Designing a minibinder against a Spo0E family phosphatase

The target is the Spo0E family sporulation regulatory protein-aspartic acid phosphatase from the Bacillus cereus group.

Target sequence: MEMENLQKLIEEKKQELIKLVEKYGFTHKQVLYLSQDIDMLVNLYIIIKVNEITVHIGVVPHHYQANKTKYPLK

Starting binder sequence: SNKERVAKVFLEFLEELIEAMEKNGIDPKIVKKLRKEFEENESIDPRDGLRTAIGIFRALALDNPELQKLVVEGITKVREAMEEE

The predicted pose of the binder on its target:
Amino acid sequence: MEMENLQKLIEEKKQELIKLVEKYGFTHKQVLYLSQDIDMLVNLYIIIKVNEITVHIGVVPHHYQANKTKYPLK
Amino acid sequence: SNKERVAKVFLEFLEELIEAMEKNGIDPKIVKKLRKEFEENESIDPRDGLRTAIGIFRALALDNPELQKLVVEGITKVREAMEEE
């Protein structure tokens, strides 16, 4: 799943949640369930972003000389 | 009285979140609605309000580290207030 597609999905869900809150208020079960869905998508987004940064920088969080050994090229 | 203390902590967090959203150019309307509903309907349990709003708080803070820190700290303070019975 691409980061841009996930960001768009989260934004769409936020807009849906806003509309549900306007209609039903924050205490309605549909609002709770959609909020929980959004929370799961945010968790996924954060995980993917952290992994993307780690791969891009080529740094493993060990302070020893691990800069060549884990990935095939650059 | 426990409800009142938790409600005070929750409302203070919402005020801080609204201010931070405005500083970051994020429309605070959804959080202002939550604040208004909570103030106008004192029968709402703050725990239910928090559970329902966590997803929106975290999505609003996406890619904004200062806002993320505020949201995490605010949720923590509310949970701690709920446990101090």

Every structure and every effect on binding described here is computed, so each is at best a reasonable estimate and none is a measurement.

The first mutant of the binder is I44L/R51I. I44, in a loop, rests against target T27, and R51, in helix 3, lies against target L32. Under I44L/R51I, predicted binding is worse, and the starting design remains the running best. L44 only grazes target T27, as I51 does target L32 and S35. Both sites seem to fit more loosely, though the cost cannot be assigned to either one.

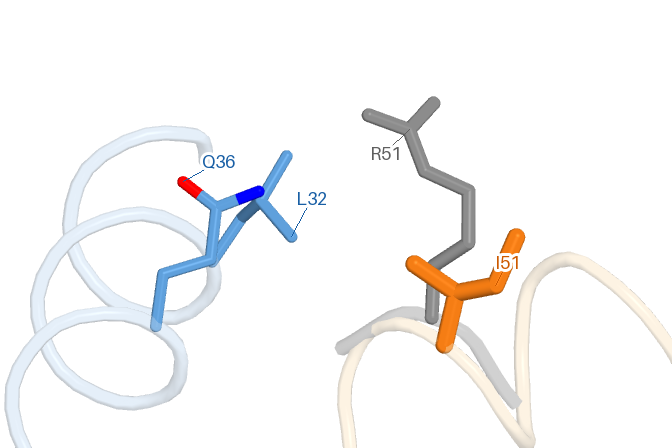
Binder substitution R51I beside target L32 and Q36, with the old side chain in gray, the new one in orange and target residues in blue. These views use one predicted model apiece and draw its polar contacts as dashes; a bond that most other predictions lack is treated as absent in the text.

In I30M/K33L/D48K, two substitutions fall in helix 2, where I30 touches target I18, V21 and F26, and K33 touches target E22. D48, in helix 3, has no lasting target partner. Against the running best, this mutant is at a large predicted disadvantage and is dropped. It cannot be placed reliably on the target, so there are no new contacts to explain the loss.

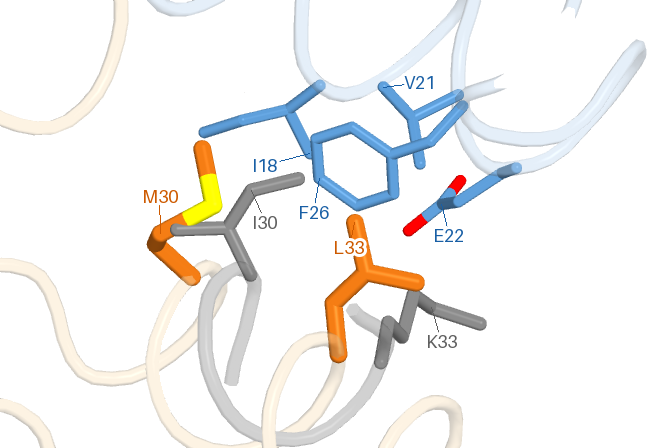
Binder K33L and I30M, overlaid on the earlier design's pose, with target I18, V21, E22 and F26.

I56L changes a helix 3 residue that lies against target K14 and L17. With this modification, predicted affinity rises, and the mutant becomes the running best. L56 now meets target F26, while binder K33 leaves target E22 and binder T52 leaves target V31. Leucine is the same size as isoleucine but branches farther from the backbone, which may suit both the helix and the approach to the aromatic ring.

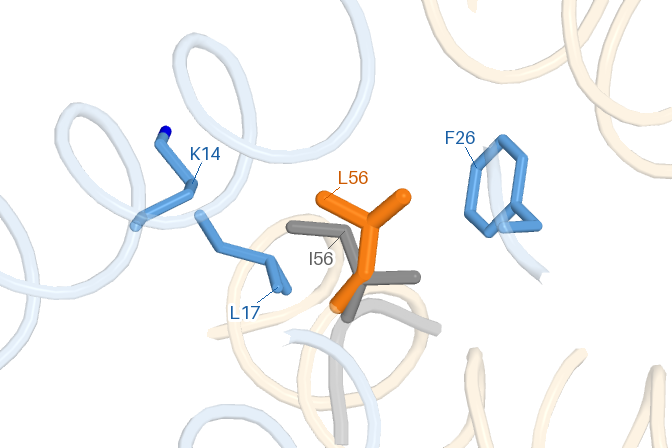
Binder I56L with target K14, L17 and F26.

G55K/L56A/L60F alters helix 3, where the G55 backbone hydrogen-bonds to target S35, L56 meets target F26, and L60 just brushes target K14. Under these substitutions, predicted binding is far worse, and none is kept. No dependable bound arrangement emerges. A lysine may not fit where glycine lets the helix approach closely, and alanine removes most of the leucine side chain, but neither effect is isolated.

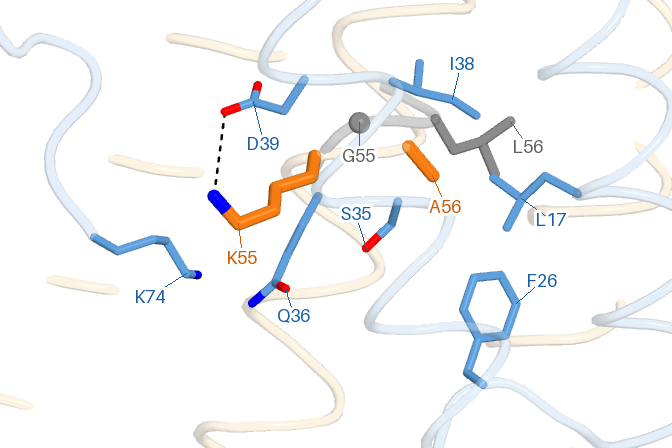
Binder G55K and L56A amid target residues including L17, F26, S35, I38 and D39.

Next comes R58F/L60Y. R58, in helix 3, lies against target D39 and V42, forms a salt bridge with D39 and hydrogen-bonds to target N43, while L60 hardly reaches target K14. The predicted advantage goes to the running best by a wide margin. Y60 does settle against target K14, but F58 only skims target D39 and V42. The likely cost is the arginine's polar bonding, which a phenyl ring cannot supply.

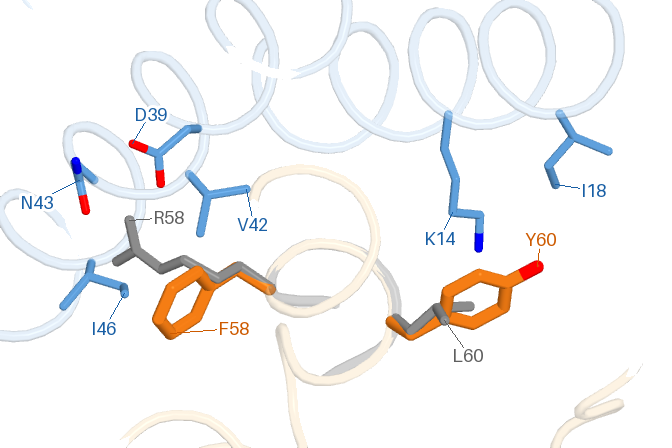
Binder R58F and L60Y with target K14, I18, D39, V42, N43 and I46.

E37S/R58T/D63L replaces that same arginine and two acidic residues. E37, in helix 2, sits against target G25 and F26 and hydrogen-bonds to the F26 backbone. D63, in a loop, hydrogen-bonds to target Q7 and Y45 and pairs with target K49. When the binder is modified this way, its predicted affinity falls steeply, and the running best stands. The mutant's position on the target is uncertain, plausibly because several polar anchors are disturbed together.

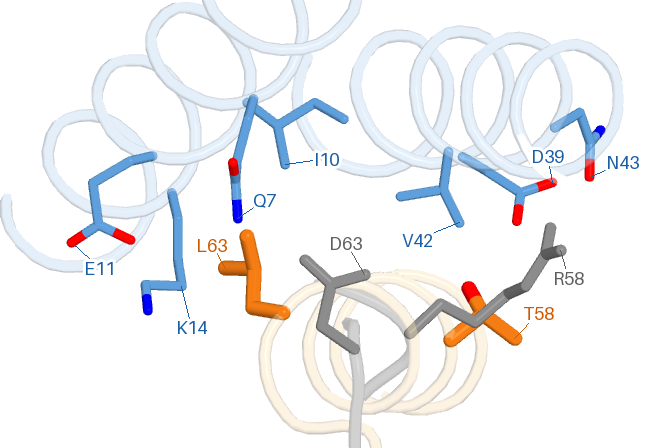
Binder D63L and R58T, overlaid on the earlier design's pose, with target Q7, I10, E11, K14, D39, V42 and N43.

I30M now appears alone, replacing the isoleucine that touches target I18, V21 and F26. Under I30M, modelled binding is worse, so isoleucine stays. M30 keeps target I18 and V21 but trades F26 for target E22, which also gains a salt bridge from binder K29. In this setting, the flexible methionine may fill the hydrophobic patch less snugly.

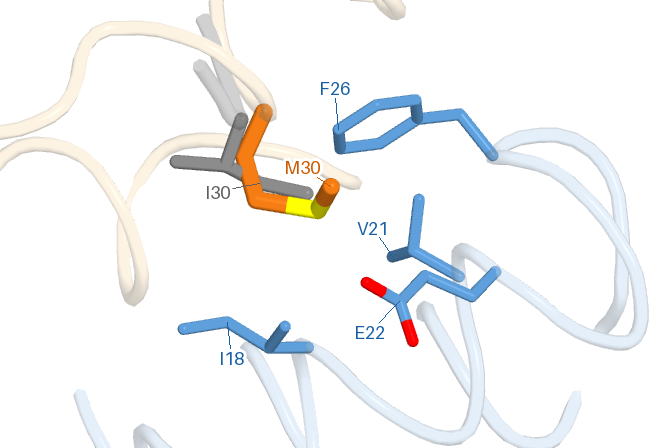
Binder I30M with target I18, V21, E22 and F26.

R58H/L60A/L62F changes the arginine bonded to target D39 and N43, the leucine near target K14, and loop residue L62, which nestles against target I10 and Y45. Between this mutant and the running best, the prediction strongly favors the running best. Without a trustworthy model of the complex, the reason is a guess: histidine is shorter than arginine and mostly uncharged, and phenylalanine may crowd the loop.

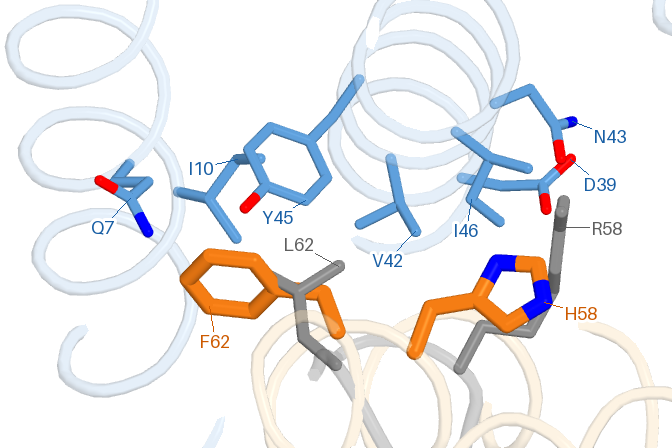
Binder L62F and R58H with target Q7, I10, D39, V42, N43, Y45 and I46.

In E22K/R51I/I54K, the binder's own E22, in helix 1, has no stable target contact. In helix 3, R51 touches target L32, and I54 only grazes target S35 and D39. Through these substitutions, predicted affinity rises, and all three join I56L in the running best. K54 forms a salt bridge with target D39, I51 lies against target L32 and Q36, and K22 stays out of contact. Binder D48 also settles onto target T27 and L32, although some contacts elsewhere disappear. A second positive charge beside target D39 is an appealing explanation, but no mutant tests it alone. R51I was earlier part of a losing pair, which shows how little a group's result says about one member.

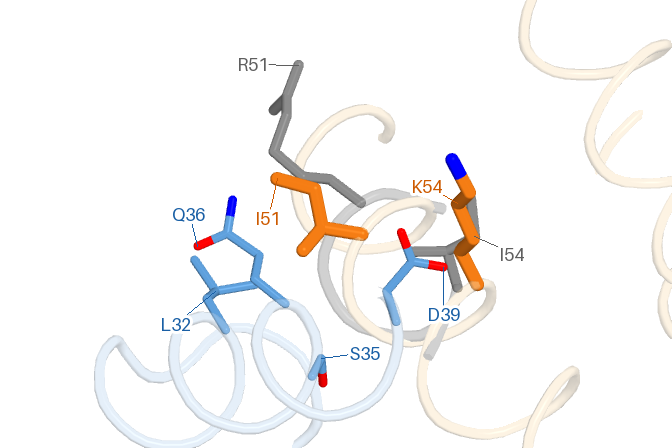
Binder R51I and I54K with target L32, S35, Q36 and D39.

K33L replaces a lysine that now lies across target V21 and F26. Under K33L, binding is predicted to be worse, and the lysine is retained. L33 makes only glancing contact with target V21, E22 and F26, and binder D48 and I51 both lose target L32. Lysine has a long hydrocarbon stem, which probably reaches this hydrophobic surface better than the shorter leucine can.

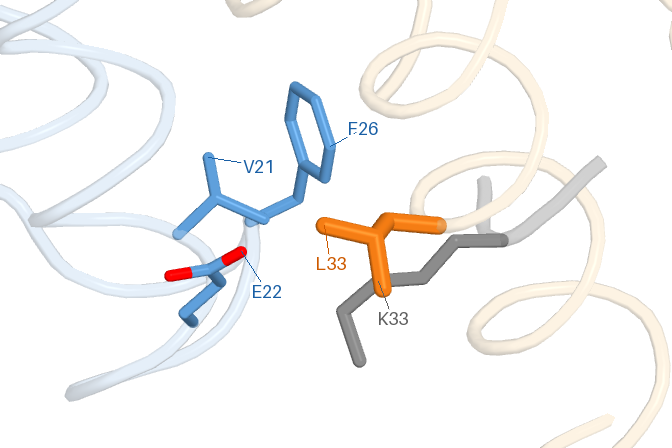
Binder K33L with target V21, E22 and F26.

E37S shortens the glutamate that sits against target G25 and F26 and bonds to the F26 backbone. Set against the running best, it loses heavily in predicted binding and is discarded. S37 scarcely touches target F26, the hydrogen bond is gone, and binder K33 also loses that residue. Serine can form hydrogen bonds, but it is presumably too short to reach this target loop.

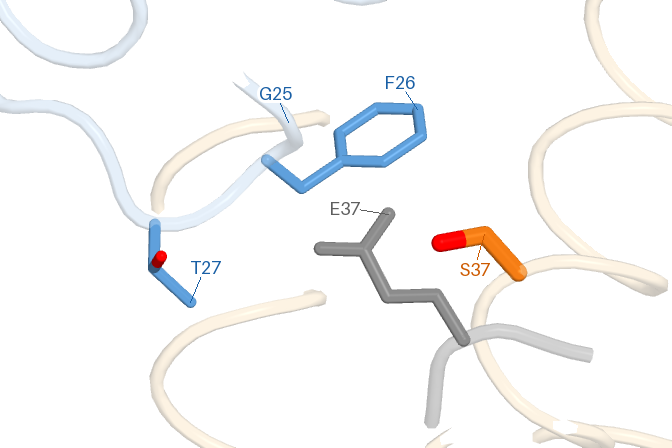
Binder E37S with target G25, F26 and T27.

R58A trims the arginine that engages target D39, V42 and N43. With this single change, computed affinity falls sharply, so R58 stays. A58 still touches target V42, but the salt bridge and the hydrogen bond vanish. Binder K54 apparently cannot make up for them, and the result fits the earlier mutants carrying phenylalanine, threonine or histidine here.

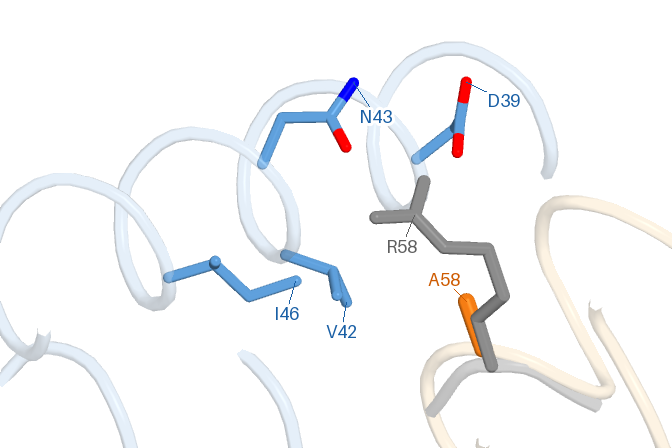
Binder R58A with target D39, V42, N43 and I46.

E19A/I30M combines a change in helix 1, where E19 has no regular target partner, with one at I30, which at this stage touches target V21 and F26. Under E19A/I30M, predicted binding is better, and both substitutions enter the running best. M30 lies against target I18 and V21, while A19 makes no lasting contact. Methionine lost when tried alone, but isoleucine then already reached target I18, whereas here methionine restores that contact. The changed surroundings may matter, or alanine may stabilize helix 1; the contacts do not settle it.

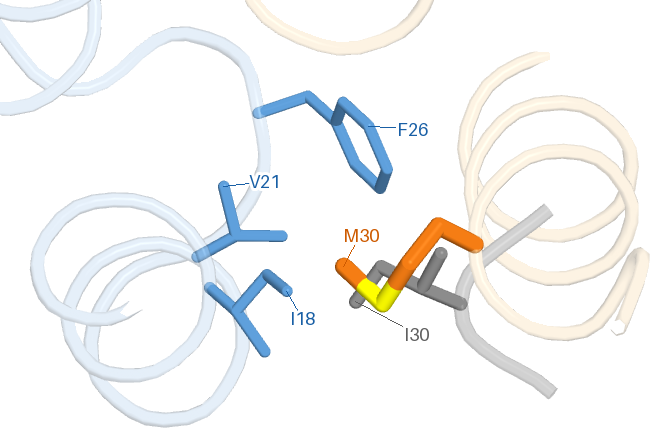
Binder I30M with target I18, V21 and F26.

K33L/L60I alters the lysine on target V21 and F26, along with L60, which now rests against target K14. In predicted binding, the running best keeps a large advantage. L33 again falls short of firm contact, I60 loses its hold on the target, and binder D48 and I51 leave target L32. The drop is larger than for K33L alone, suggesting that L60 contributes, although the two mutants have different parent designs.

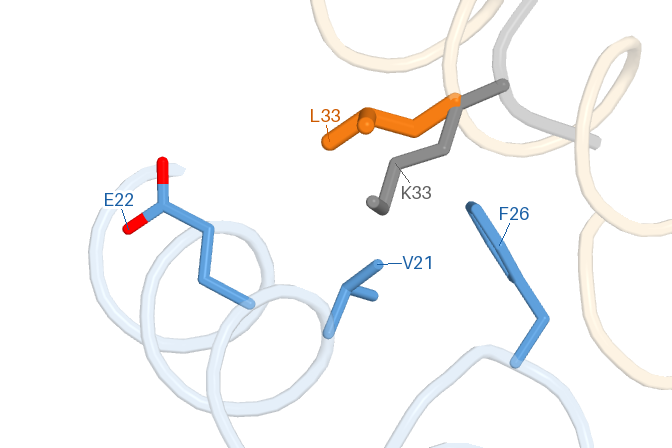
Binder K33L beside target V21, E22 and F26.

K33L/V72D changes the same lysine together with V72, a helix 4 residue with no persistent target contact. Modified in this way, the binder falls in expected affinity, and neither substitution is kept. L33 only brushes target V21 and F26, and D72 stays off the target. Insufficient reach at position 33 is again a plausible reason, while the aspartate's own effect cannot be separated out.

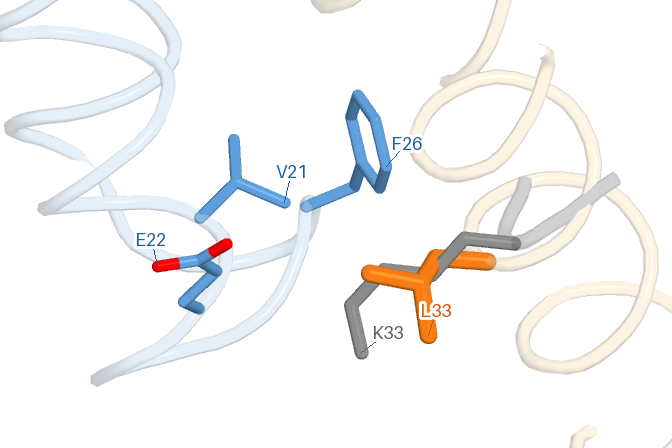
The binder's K33L site with target V21, E22 and F26.

E37K/D48E reverses the charge of the glutamate bonded to the target F26 backbone and lengthens the aspartate lying on target T27 and L32. Under this pair, modelled binding is far worse, and the running best is unchanged. E48 keeps both partners, while K37 touches target F26 but loses the hydrogen bond and target G25. Lysine's side chain cannot accept a hydrogen bond from a backbone amide, so, taken with E37S, the result points to position 37 as the likelier cause.

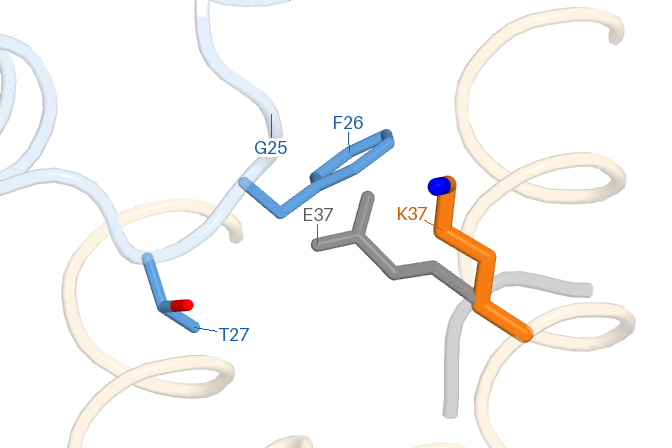
Binder E37K with target G25, F26 and T27.

Q68F puts an aromatic ring in helix 4, where glutamine only skims target V42 and I46. Compared with the running best, the mutant is at a predicted disadvantage and is set aside. F68 does press against both residues, but binder L62 loses target V42, and binder D63 loses its hydrogen bond to target Q7 and its packing against target Y45. The ring seems to gain its contacts at the expense of the neighboring loop.

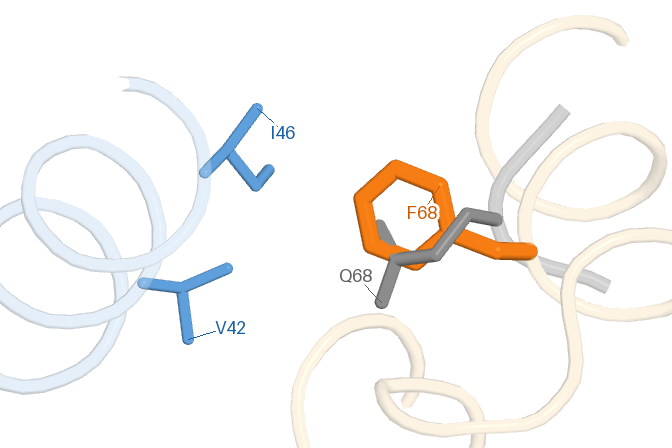
Binder Q68F with target V42 and I46.

The overall best design carries E19A/E22K/I30M/R51I/I54K/I56L. It is predicted to bind far better than the starting design, and its interface is modelled with confidence.

Final binder sequence: SNKERVAKVFLEFLEELIAAMKKNGIDPKMVKKLRKEFEENESIDPRDGLITAKGLFRALALDNPELQKLVVEGITKVREAMEEE

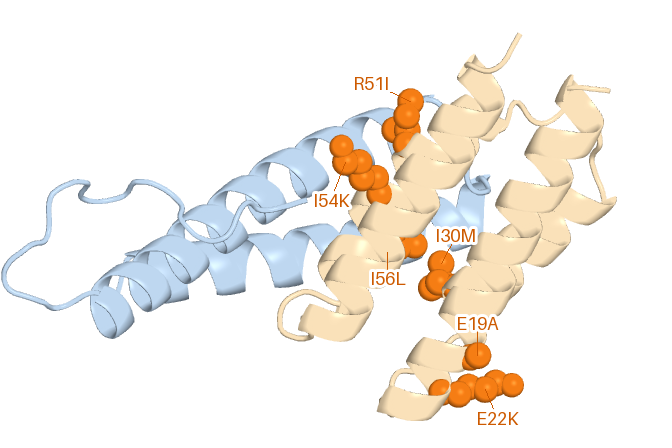
The whole final complex, with the target in pale blue, the binder in pale orange and side chains that differ from the start as orange spheres.

The predictions favor a binder that combines polar anchors with well-fitted hydrophobic packing. The clearest anchors, each tested by a single substitution, are glutamate at 37, reaching the target F26 backbone, and arginine at 58, engaging target D39 and N43. Lysine at 54 beside target D39 and aspartate at 63 beside target Q7, Y45 and K49 also appear useful, though they are changed only in groups.

Around target L17, I18, V21 and F26, the predictions favor leucine over isoleucine at binder position 56 and the long lysine over leucine at 33, with the untested binder L34 and T52 also meeting F26. Leucines at 60 and 62 cover target K14 and target I10, V42 and Y45, respectively. Methionine at 30 and isoleucine at 51 belong to the best design, but each also appears in a losing mutant. The changes to avoid, by these predictions, are shortening the anchors or altering their charge, giving up reach for hydrophobicity, and adding bulk that disturbs the binder loop at 62 and 63.